# Fitting an antibody to a helix and a strand of HypA

The hydrogenase maturation factor HypA poses a mixed chemical problem. One site combines a helix carrying acidic side chains, a patch of aromatic and aliphatic residues, and a strand with backbone groups available for hydrogen bonding. An antibody has to accommodate all three at once.

The target sequence: MHELAVTESLLKTATEYALENDAKKVTSLNLLIGTLSGIVDDSVQFYWDMISADTICSQAKLNIERQPAKFKCQSCQTEYALDGELSPCPNCGSVNIRVIAGDEFLLQSIEIEK

The starting antibody variable domains: VH: QVQLQESGPGLVKPSETLSLTCTVSGGSSSRSLRRLGWIRQPPGKGLEWIGSIFRSELTYYNPSLKSRVTISVDTSKNQFSLKMNSMTAADTAVYYCARALRQKSKKNLIDLFYAFEYWGQGTLVTVSS VL: QSALTQPPSVSGAPGQRVAISCTGSSANLGRSGNVHWYQQLPRTAPKLLIYGNNKRPSGVPDRFSGSQSGTSASLVITGLQPEDEADYFCQSYVFAERTIVFGTGTKVTVL

Predicted complex (target, then binder):
Amino acid sequence: MHELAVTESLLKTATEYALENDAKKVTSLNLLIGTLSGIVDDSVQFYWDMISADTICSQAKLNIERQPAKFKCQSCQTEYALDGELSPCPNCGSVNIRVIAGDEFLLQSIEIEK
Amino acid sequence: QVQLQESGPGLVKPSETLSLTCTVSGGSSSRSLRRLGWIRQPPGKGLEWIGSIFRSELTYYNPSLKSRVTISVDTSKNQFSLKMNSMTAADTAVYYCARALRQKSKKNLIDLFYAFEYWGQGTLVTVSS
Amino acid sequence: QSALTQPPSVSGAPGQRVAISCTGSSANLGRSGNVHWYQQLPRTAPKLLIYGNNKRPSGVPDRFSGSQSGTSASLVITGLQPEDEADYFCQSYVFAERTIVFGTGTKVTVL
């Protein structure tokens, strides 16, 4: 049900920005979703089709950009991508690492029809 | 041209409810109560967002304050209000109302961001017995 | 509750360049946020200085500039003037939580 709550947030936000611009219809939502977010594209699409019906966002396209996980070692400042499971810094072996990308959930923009 | 003015008591006793009103003028009459927020600043400290509305009566609150904050609008009076229950000394601050930039469409695209363009002068609220 | 981190203070002589960092997480500043900057002169309300990472409202001199990369943003003041002595705050928006987050603030001192 996590995807239902985030999908409801998308609908509310897209609707408010569209109406602020006197839109007749929302045609697209441009999303950024990190691979570490735990959000599954098909689940978001399923709930979107259900809750957006009979709204200004009816049949709007979801354009999803996936953001790969990235980390920064706090010991040597090396930035690296995760390929598979989490591991120590590939440069110095430190486990003191910070996520710098990949846990995003963001509506970046919408497209409308006036 | 949009002008914001906070009003309300400058002194509140501990455990009582703060009520502040922001009067909005100088904008389009039918859209004057859009994209408004309350922000506070304890003396000598940083800015803390309290809550906002966008276009509808739906409000968004700072999770740390949500349990004791109510934000509302009265369109007949062009007023944007804050109520905060159970005031303590930690709530002593300058309280601002502010209005965010309108994100206008470009070639039918609307970028989503929320930046406060207009600010009131602020009103100091002291919580003291 | 999770503030964006700024240095408490920076200083420079008139005419010099200063930079103010604003650091967050990937959730509250990475690609997720347009970063905005406010200038607050003593005993006044904040004023919008930069929005959308790098855009200047009308009336803001071009010696103020902003940028964002990774989980950090930066405000740069070139040609530092005495009137630039103020507090500076960054701000972002966390969409997943529908939360507005301010930075801890940086005092700029003109030597």
């Amino acid at each position: 049900m996590h995807e239902l709550a985030v999908t409801e947030s998308l609908l509310k936000t897209a609707t408010e920005y569209a109406l602020e611009n006197d839109a007749k219809k929302v045609t697209s939502l441009n999303l950024l979703i990190g691979t570490l977010s735990g959000i599954v594209d098909d689940s978001v699409q399923f709930y979107w089709d259900m809750i957006s019906a009979d709204t200004i966002c009816s049949q709007a396209k979801l354009n999803i950009e996936r953001q790969p996980a990235k980390f920064k070692c706090q010991s040597c400042q090396t930035e690296y991508a995760l390929d598979g499971e989490l591991s120590p810094c590939p440069n110095c072996g430190s486990v003191n690492i910070r996520v710098i990308a990949g846990d995003e959930f963001l509506l970046q923009s919408i497209e409308i029809e006036k | 041209q949009v002008q914001l003015q906070e009003s309300g008591p400058g002194l509140v006793k501990p455990s009582e409810t703060l009520s502040l009103t922001c009067t909005v003028s100088g904008g389009s009459s039918s859209r004057s109560l859009r994209r408004l927020g309350w922000i506070r600043q304890p003396p000598g400290k940083g800015l803390e967002w309290i809550g906002s509305i966008f276009r509808s009566e739906l409000t968004y609150y700072n999770p740390s304050l949500k349990s004791r904050v109510t934000i509302s609008v009265d369109t007949s009076k062009n007023q944007f209000s804050l109520k905060m229950n159970s005031m303590t000394a930690a709530d002593t601050a300058v309280y601002y109302c502010a209005r965010a930039l309108r994100q206008k469409s470009k070639k039918n695209l609307i970028d989503l961001f929320y930046a406060f363009e207009y600010w009131g002068q602020g009103t100091l609220v002291t919580v003291s017995s | 509750q999770s503030a964006l981190t700024q240095p408490p203070s920076v200083s420079g002589a008139p005419g010099q360049r200063v930079a103010i960092s604003c650091t967050g997480s990937s959730a509250n500043l990475g690609r997720s946020g347009n970063v905005h900057w406010y200038q607050q002169l003593p005993r006044t309300a904040p004023k919008l200085l930069i929005y959308g990472n790098n855009k200047r409202p009308s009336g803001v001199p071009d010696r103020f500039s902003g940028s964002q990369s990774g989980t950090s943003a930066s405000l740069v003041i070139t040609g530092l003037q005495p009137e630039d002595e103020a507090d500076y705050f960054c701000q972002s928006y966390v969409f997943a939580e529908r939360t507005i987050v301010f930075g801890t603030g940086t005092k700029v001192t003109v030597l």

Residues are numbered sequentially along each chain, without an antibody numbering scheme. All structures, and all verdicts on whether a change helps or harms binding, are computed rather than measured.

At the start, heavy-chain CDR-H1 and CDR-H2 face the target's Glu16, Glu20 and Asp22. CDR-H3 pairs with the target strand from Gln108 to Ile112, while the light chain reaches the surface around the target's Phe105. Each design is compared with the parent sequence, the best one found so far.

## Light-chain S32T

S32T, in CDR-L1, is predicted to weaken binding. Light-chain Ser32 only grazes the target's Leu106, whereas threonine makes a hydrogen bond to its Gln108. Elsewhere, however, heavy-chain Gln103 and Ser105 lose their hydrogen bonds to the target's Asn21, and Ser105 also loses one to Lys114. Those distant losses may outweigh the local gain, and the change is dropped.

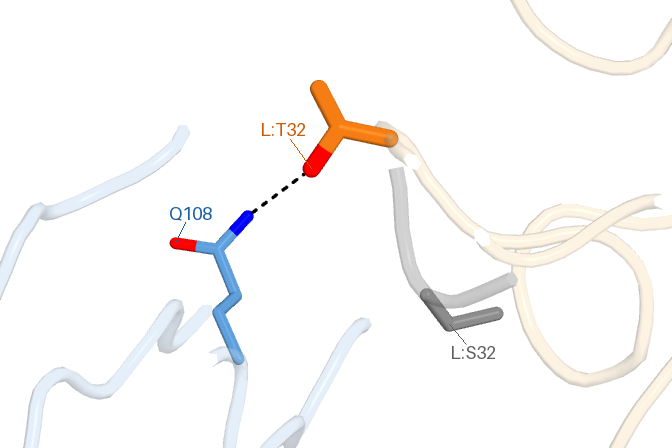
Light-chain S32T near target Gln108, with the old binder laid onto the new pose; in close-ups, old side chains are gray, new ones orange and target residues blue. The close-ups each come from a single predicted structure, whose polar contacts are dashed; the discussion ignores those that don't recur across predictions.

## Heavy-chain R31S/F113L

With R31S/F113L, the antibody is far less likely to bind, by the model. In the parent sequence, Arg31 of CDR-H1 forms a salt bridge with the target's Asp22, and Phe113 of CDR-H3 brushes its Tyr17. The new design has no reliable placement on HypA. Serine cannot supply that salt bridge and leucine removes an aromatic ring, but the two effects cannot be separated.

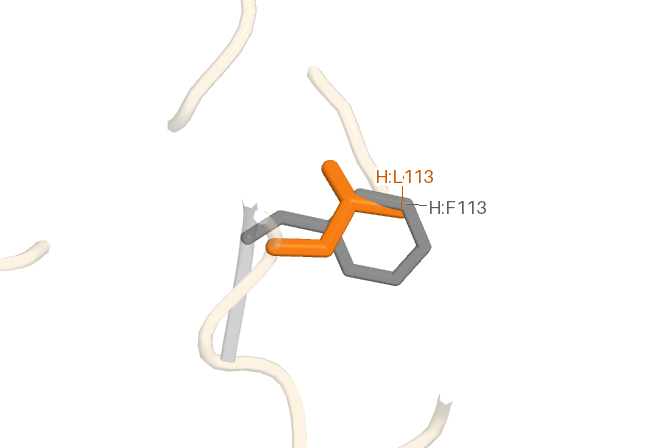
Heavy-chain F113L, with no target residue close enough to be drawn.

## Heavy-chain L112M and light-chain F95W

The L112M/F95W design is a much poorer predicted binder. Heavy-chain Leu112 rests against the target's Tyr17, Leu107, Ser109 and Ile110. Light-chain Phe95, in CDR-L3, nestles among its Leu10, Thr13, Phe105, Leu106 and Leu107. After the changes, the model cannot settle on a complex. Flexible methionine or bulky tryptophan might disturb this largely hydrophobic area, though neither can be blamed individually.

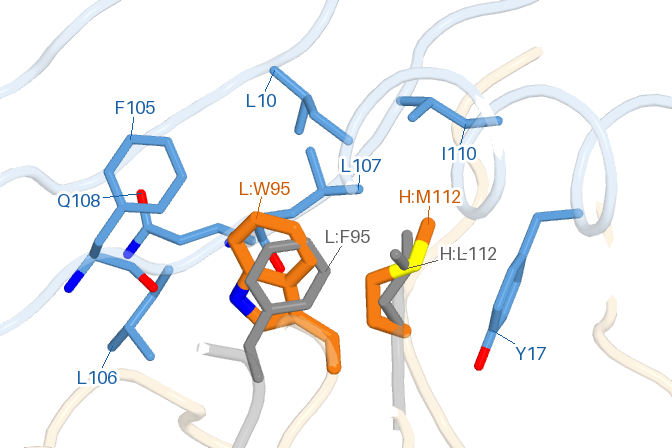
Light-chain F95W and heavy-chain L112M with target Leu10, Tyr17, Phe105, Leu106, Leu107, Gln108 and Ile110.

## Heavy-chain Y60I

Y60I, in CDR-H2, is predicted to be strongly deleterious. Heavy-chain Tyr60 hydrogen-bonds to the target's Glu16, and with isoleucine there is no trustworthy binding pose. The shorter, nonpolar replacement lacks both the ring and the hydroxyl, so either could matter. The starting antibody remains the parent sequence.

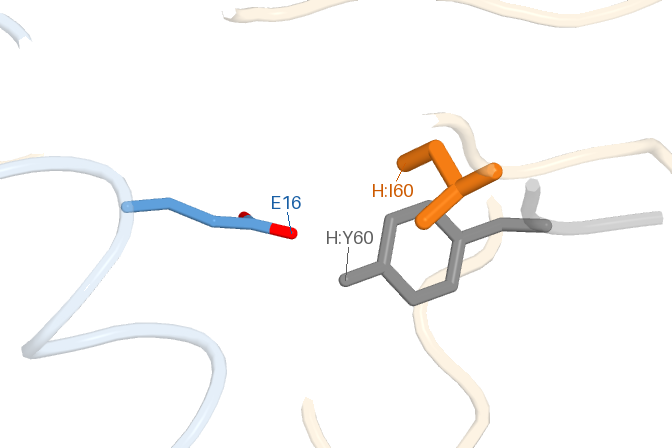
Heavy-chain Y60I beside target Glu16.

## Heavy-chain L58S/N108G

L58S/N108G scores above the parent sequence. In CDR-H2, Leu58 makes only glancing contact with the target's Lys12 and Glu16, while serine hydrogen-bonds to Glu16. A small hydroxyl plausibly suits this charged surface better than a greasy side chain. In CDR-H3, glycine gives up Asn108's packing against the target's Ile112 but keeps the backbone hydrogen bond.

Other contacts shift too: the target's Glu20 trades a salt bridge with heavy-chain Arg102 for one with Arg55, and hydrogen bonds to the target's Lys114 and Arg98 disappear. The credit belongs to the pair, and both changes are carried forward.

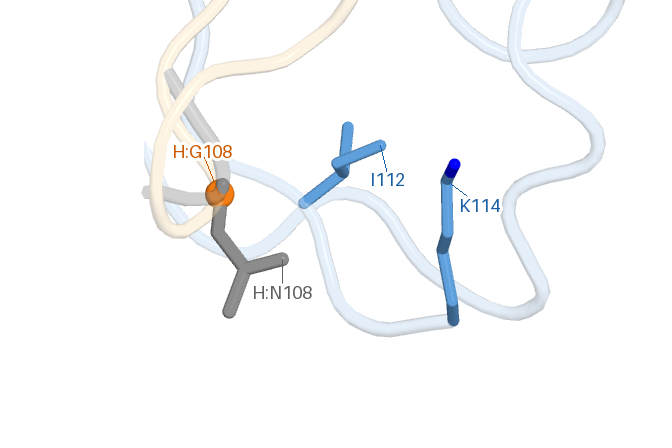
Heavy-chain N108G with target Ile112 and Lys114.

## Heavy-chain D111K

D111K, in CDR-H3, is predicted to strengthen binding. Aspartate and lysine alike sit at the fringe of the target's Gln108 and Ser109, so direct contacts do not explain the result. Removing a negative charge may help against an acidic target, but that is an inference. Lys111 joins the parent sequence.

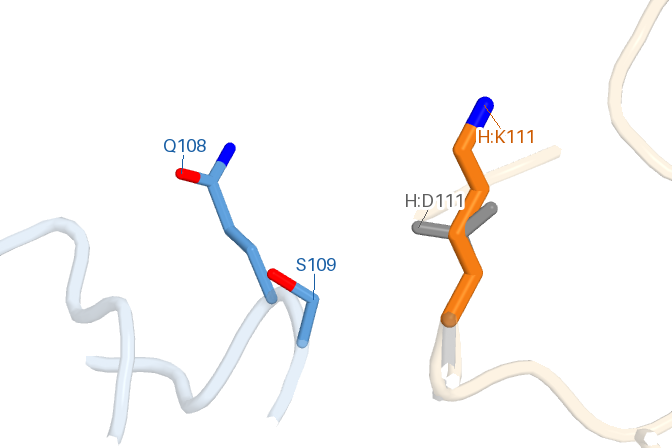
Heavy-chain D111K near target Gln108 and Ser109.

## Heavy-chain L112R

L112R is predicted to weaken binding sharply. Heavy-chain Leu112 lies between the target's Tyr17 and its strand from Leu107 to Ile110, with a backbone hydrogen bond to Gln108. Arginine leaves the model without a dependable complex. A long, charged side chain is probably hard to accommodate in this hydrophobic space, so leucine stays.

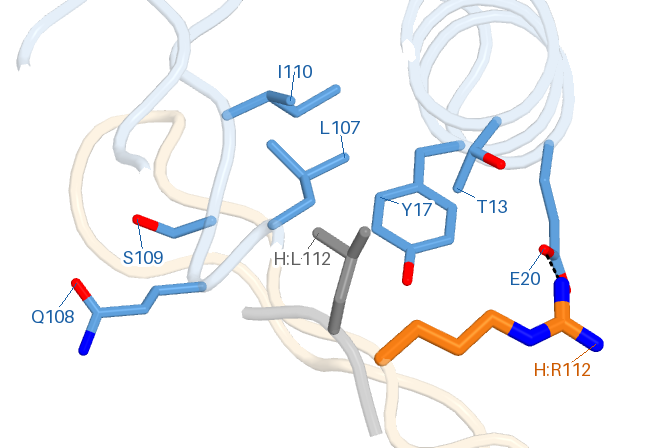
Heavy-chain L112R with target Thr13, Tyr17, Glu20 and Leu107 through Ile110.

## Heavy-chain R35W

R35W, in CDR-H1, is predicted to be neutral. Heavy-chain Arg35 contacts the target's Glu20 and forms a salt bridge with it. Tryptophan hydrogen-bonds to Glu20 instead and spreads across Glu16 and Tyr17 as well. Broader packing seems to compensate for the lost charge pair, and the parent sequence keeps arginine.

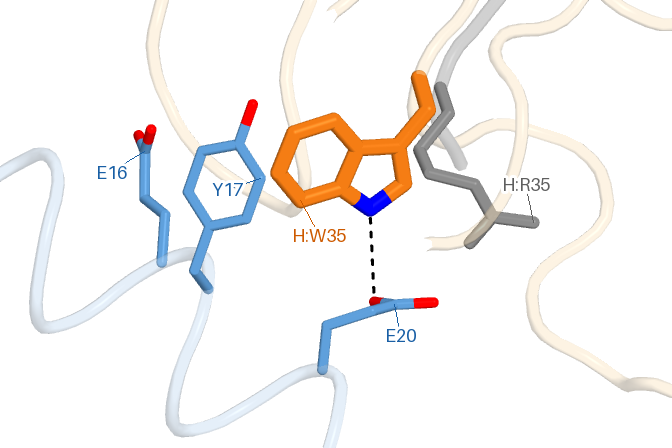
Heavy-chain R35W with target Glu16, Tyr17 and Glu20.

## Heavy-chain S58R/K111F

The S58R/K111F design scores far below the parent sequence. Arginine gives up Ser58's hydrogen bond to the target's Glu16 and puts a positive charge near its Lys12. Phenylalanine packs against the target's Ser109, which Lys111 only skims. Heavy-chain Arg34 and Arg55 also lose their salt bridges to Glu20, with Arg34 turning to Asp22. Charge repulsion is a plausible cause, but the phenylalanine could contribute. Neither change is kept.

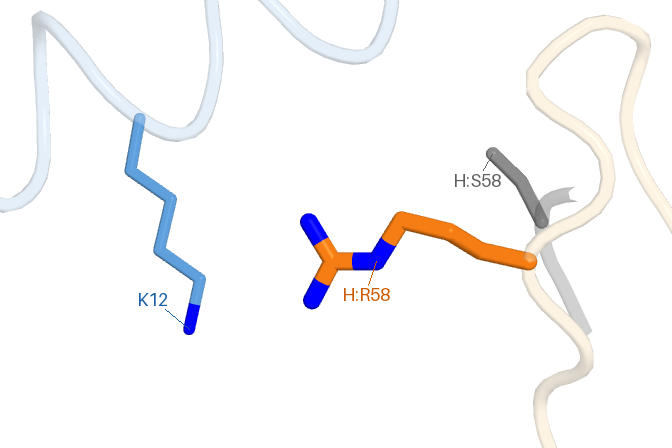
Heavy-chain S58R near target Lys12, with the old binder laid onto the new pose.

## Heavy-chain Y60K

Y60K makes a far poorer predicted binder. Lysine turns Tyr60's hydrogen bond with the target's Glu16 into a salt bridge, but heavy-chain Arg34 and Arg55 abandon the target's Glu20 for Asp22, and Arg102 loses its bond to the Glu20 backbone. Together with Y60I, this suggests that tyrosine's shape helps position the antibody on the helix, beyond simply giving Glu16 a partner.

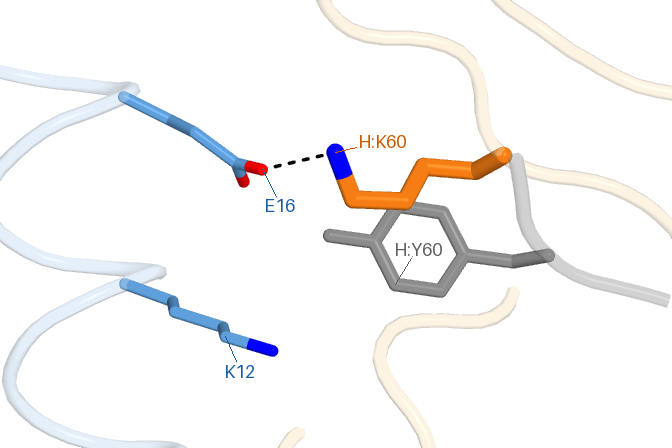
Heavy-chain Y60K with target Lys12 and Glu16.

## Heavy-chain F54W

F54W, in CDR-H2, leaves predicted binding essentially unchanged. Heavy-chain Phe54 lies against the target's Glu16 and Tyr17. Tryptophan preserves those contacts, extends to Glu20 and hydrogen-bonds to the Glu16 backbone. The helix apparently has room for either ring, but the extra contacts bring no clear advantage, and phenylalanine stays.

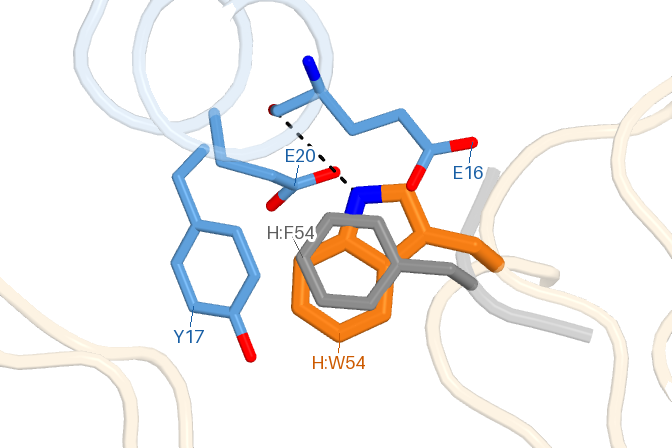
Heavy-chain F54W with target Glu16, Tyr17 and Glu20.

## Light-chain S26M

After S26M, in CDR-L1, the antibody is less likely to bind, by the model. Light-chain Ser26 touches the target's Ile100 and hydrogen-bonds to its Asp103, whereas methionine merely leans on Asp103. Light-chain Arg31 also swings to Asp103, leaving the target's Leu32, Glu65 and Gln67. A small polar residue appears to preserve this network better, so serine is retained.

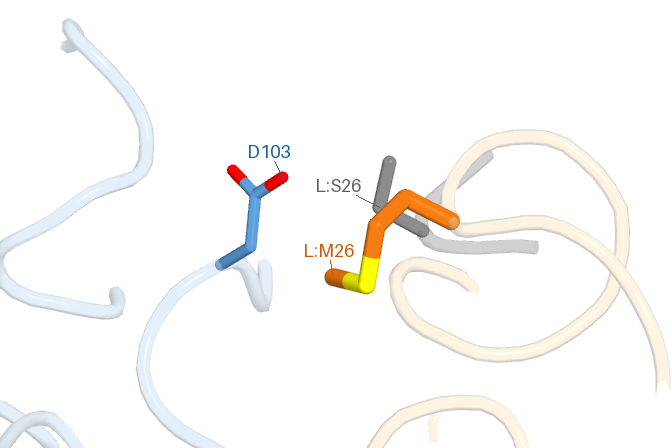
Light-chain S26M near target Asp103, with the old binder laid onto the new pose.

## Heavy-chain L112I

L112I is predicted to be beneficial. Isoleucine keeps leucine's contacts with the target's Tyr17, Leu107, Gln108 and Ser109, including the backbone hydrogen bond to Gln108, but no longer packs against Ile110. Elsewhere, heavy-chain Tyr60 gains contact with the target's Lys12. These differences offer no obvious explanation. Isoleucine is hydrophobic and, unlike leucine, methionine or arginine, branches at the beta carbon, which may favor the extended backbone used in strand pairing. The change enters the parent sequence.

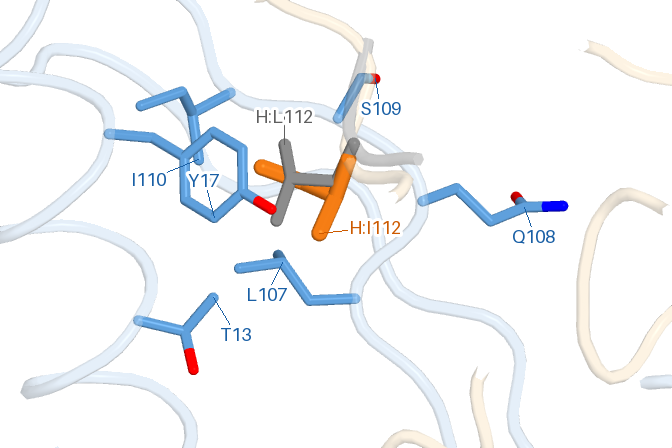
Heavy-chain L112I with target Thr13, Tyr17 and Leu107 through Ile110.

## Heavy-chain R55N

R55N, in CDR-H2, scores about level with the parent sequence. Heavy-chain Arg55 lies along the target's Glu16 and Leu19 and forms a salt bridge with Glu20, while asparagine only just reaches Glu16. Heavy-chain Arg102 regains its salt bridge to Glu20, which may offset the loss. The change is not adopted.

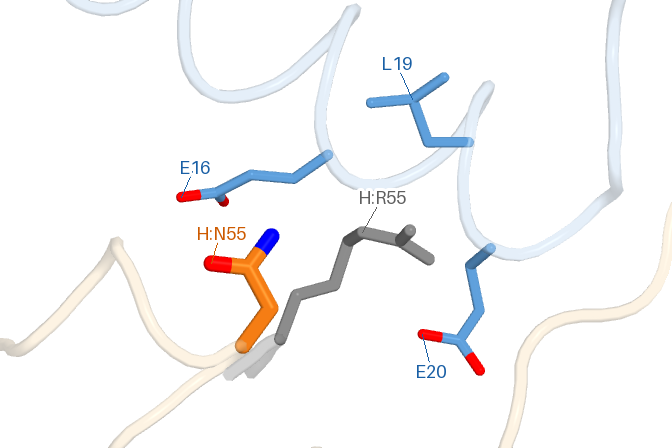
Heavy-chain R55N with target Glu16, Leu19 and Glu20.

## What the predictions favor on HypA

The best design carries heavy-chain L58S/N108G/D111K/L112I and the original light chain. It is a far better predicted binder than the starting antibody, with a confidently modelled interface.

Its sequence: VH: QVQLQESGPGLVKPSETLSLTCTVSGGSSSRSLRRLGWIRQPPGKGLEWIGSIFRSESTYYNPSLKSRVTISVDTSKNQFSLKMNSMTAADTAVYYCARALRQKSKKGLIKIFYAFEYWGQGTLVTVSS VL: QSALTQPPSVSGAPGQRVAISCTGSSANLGRSGNVHWYQQLPRTAPKLLIYGNNKRPSGVPDRFSGSQSGTSASLVITGLQPEDEADYFCQSYVFAERTIVFGTGTKVTVL

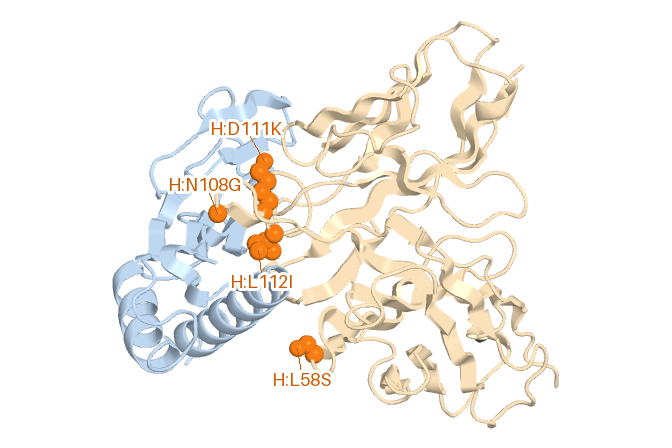
The whole final complex, with the target pale blue, the binder pale orange and side chains that differ from the start as orange spheres.

Along the target strand, the predictions favor backbone pairing through heavy-chain residues 108, 110 and 112, with hydrophobic side chains at the latter two reaching the target's Tyr17. Position 112 does best with isoleucine and rejects arginine. At heavy-chain 111, lysine is preferred to aspartate.

On the helix, they favor heavy-chain Tyr60 and Ser58 as partners for Glu16, although the serine's benefit is seen only together with Gly108. Either tested aromatic ring serves at heavy-chain 54. Several arginines surround the target's Glu20 and Asp22, and those at heavy-chain 35 and 55 can each be replaced without predicted cost.

In the light chain, the favored design keeps Phe95 in the hydrophobic patch, Arg31 paired with the target's Glu65, and small serines at 26 and 32. The predictions argue against replacing heavy-chain Tyr60 with isoleucine or lysine and, more tentatively, against placing arginine at heavy-chain 58 near the target's Lys12. Above all, they disfavor gaining one local contact at the expense of the surrounding network.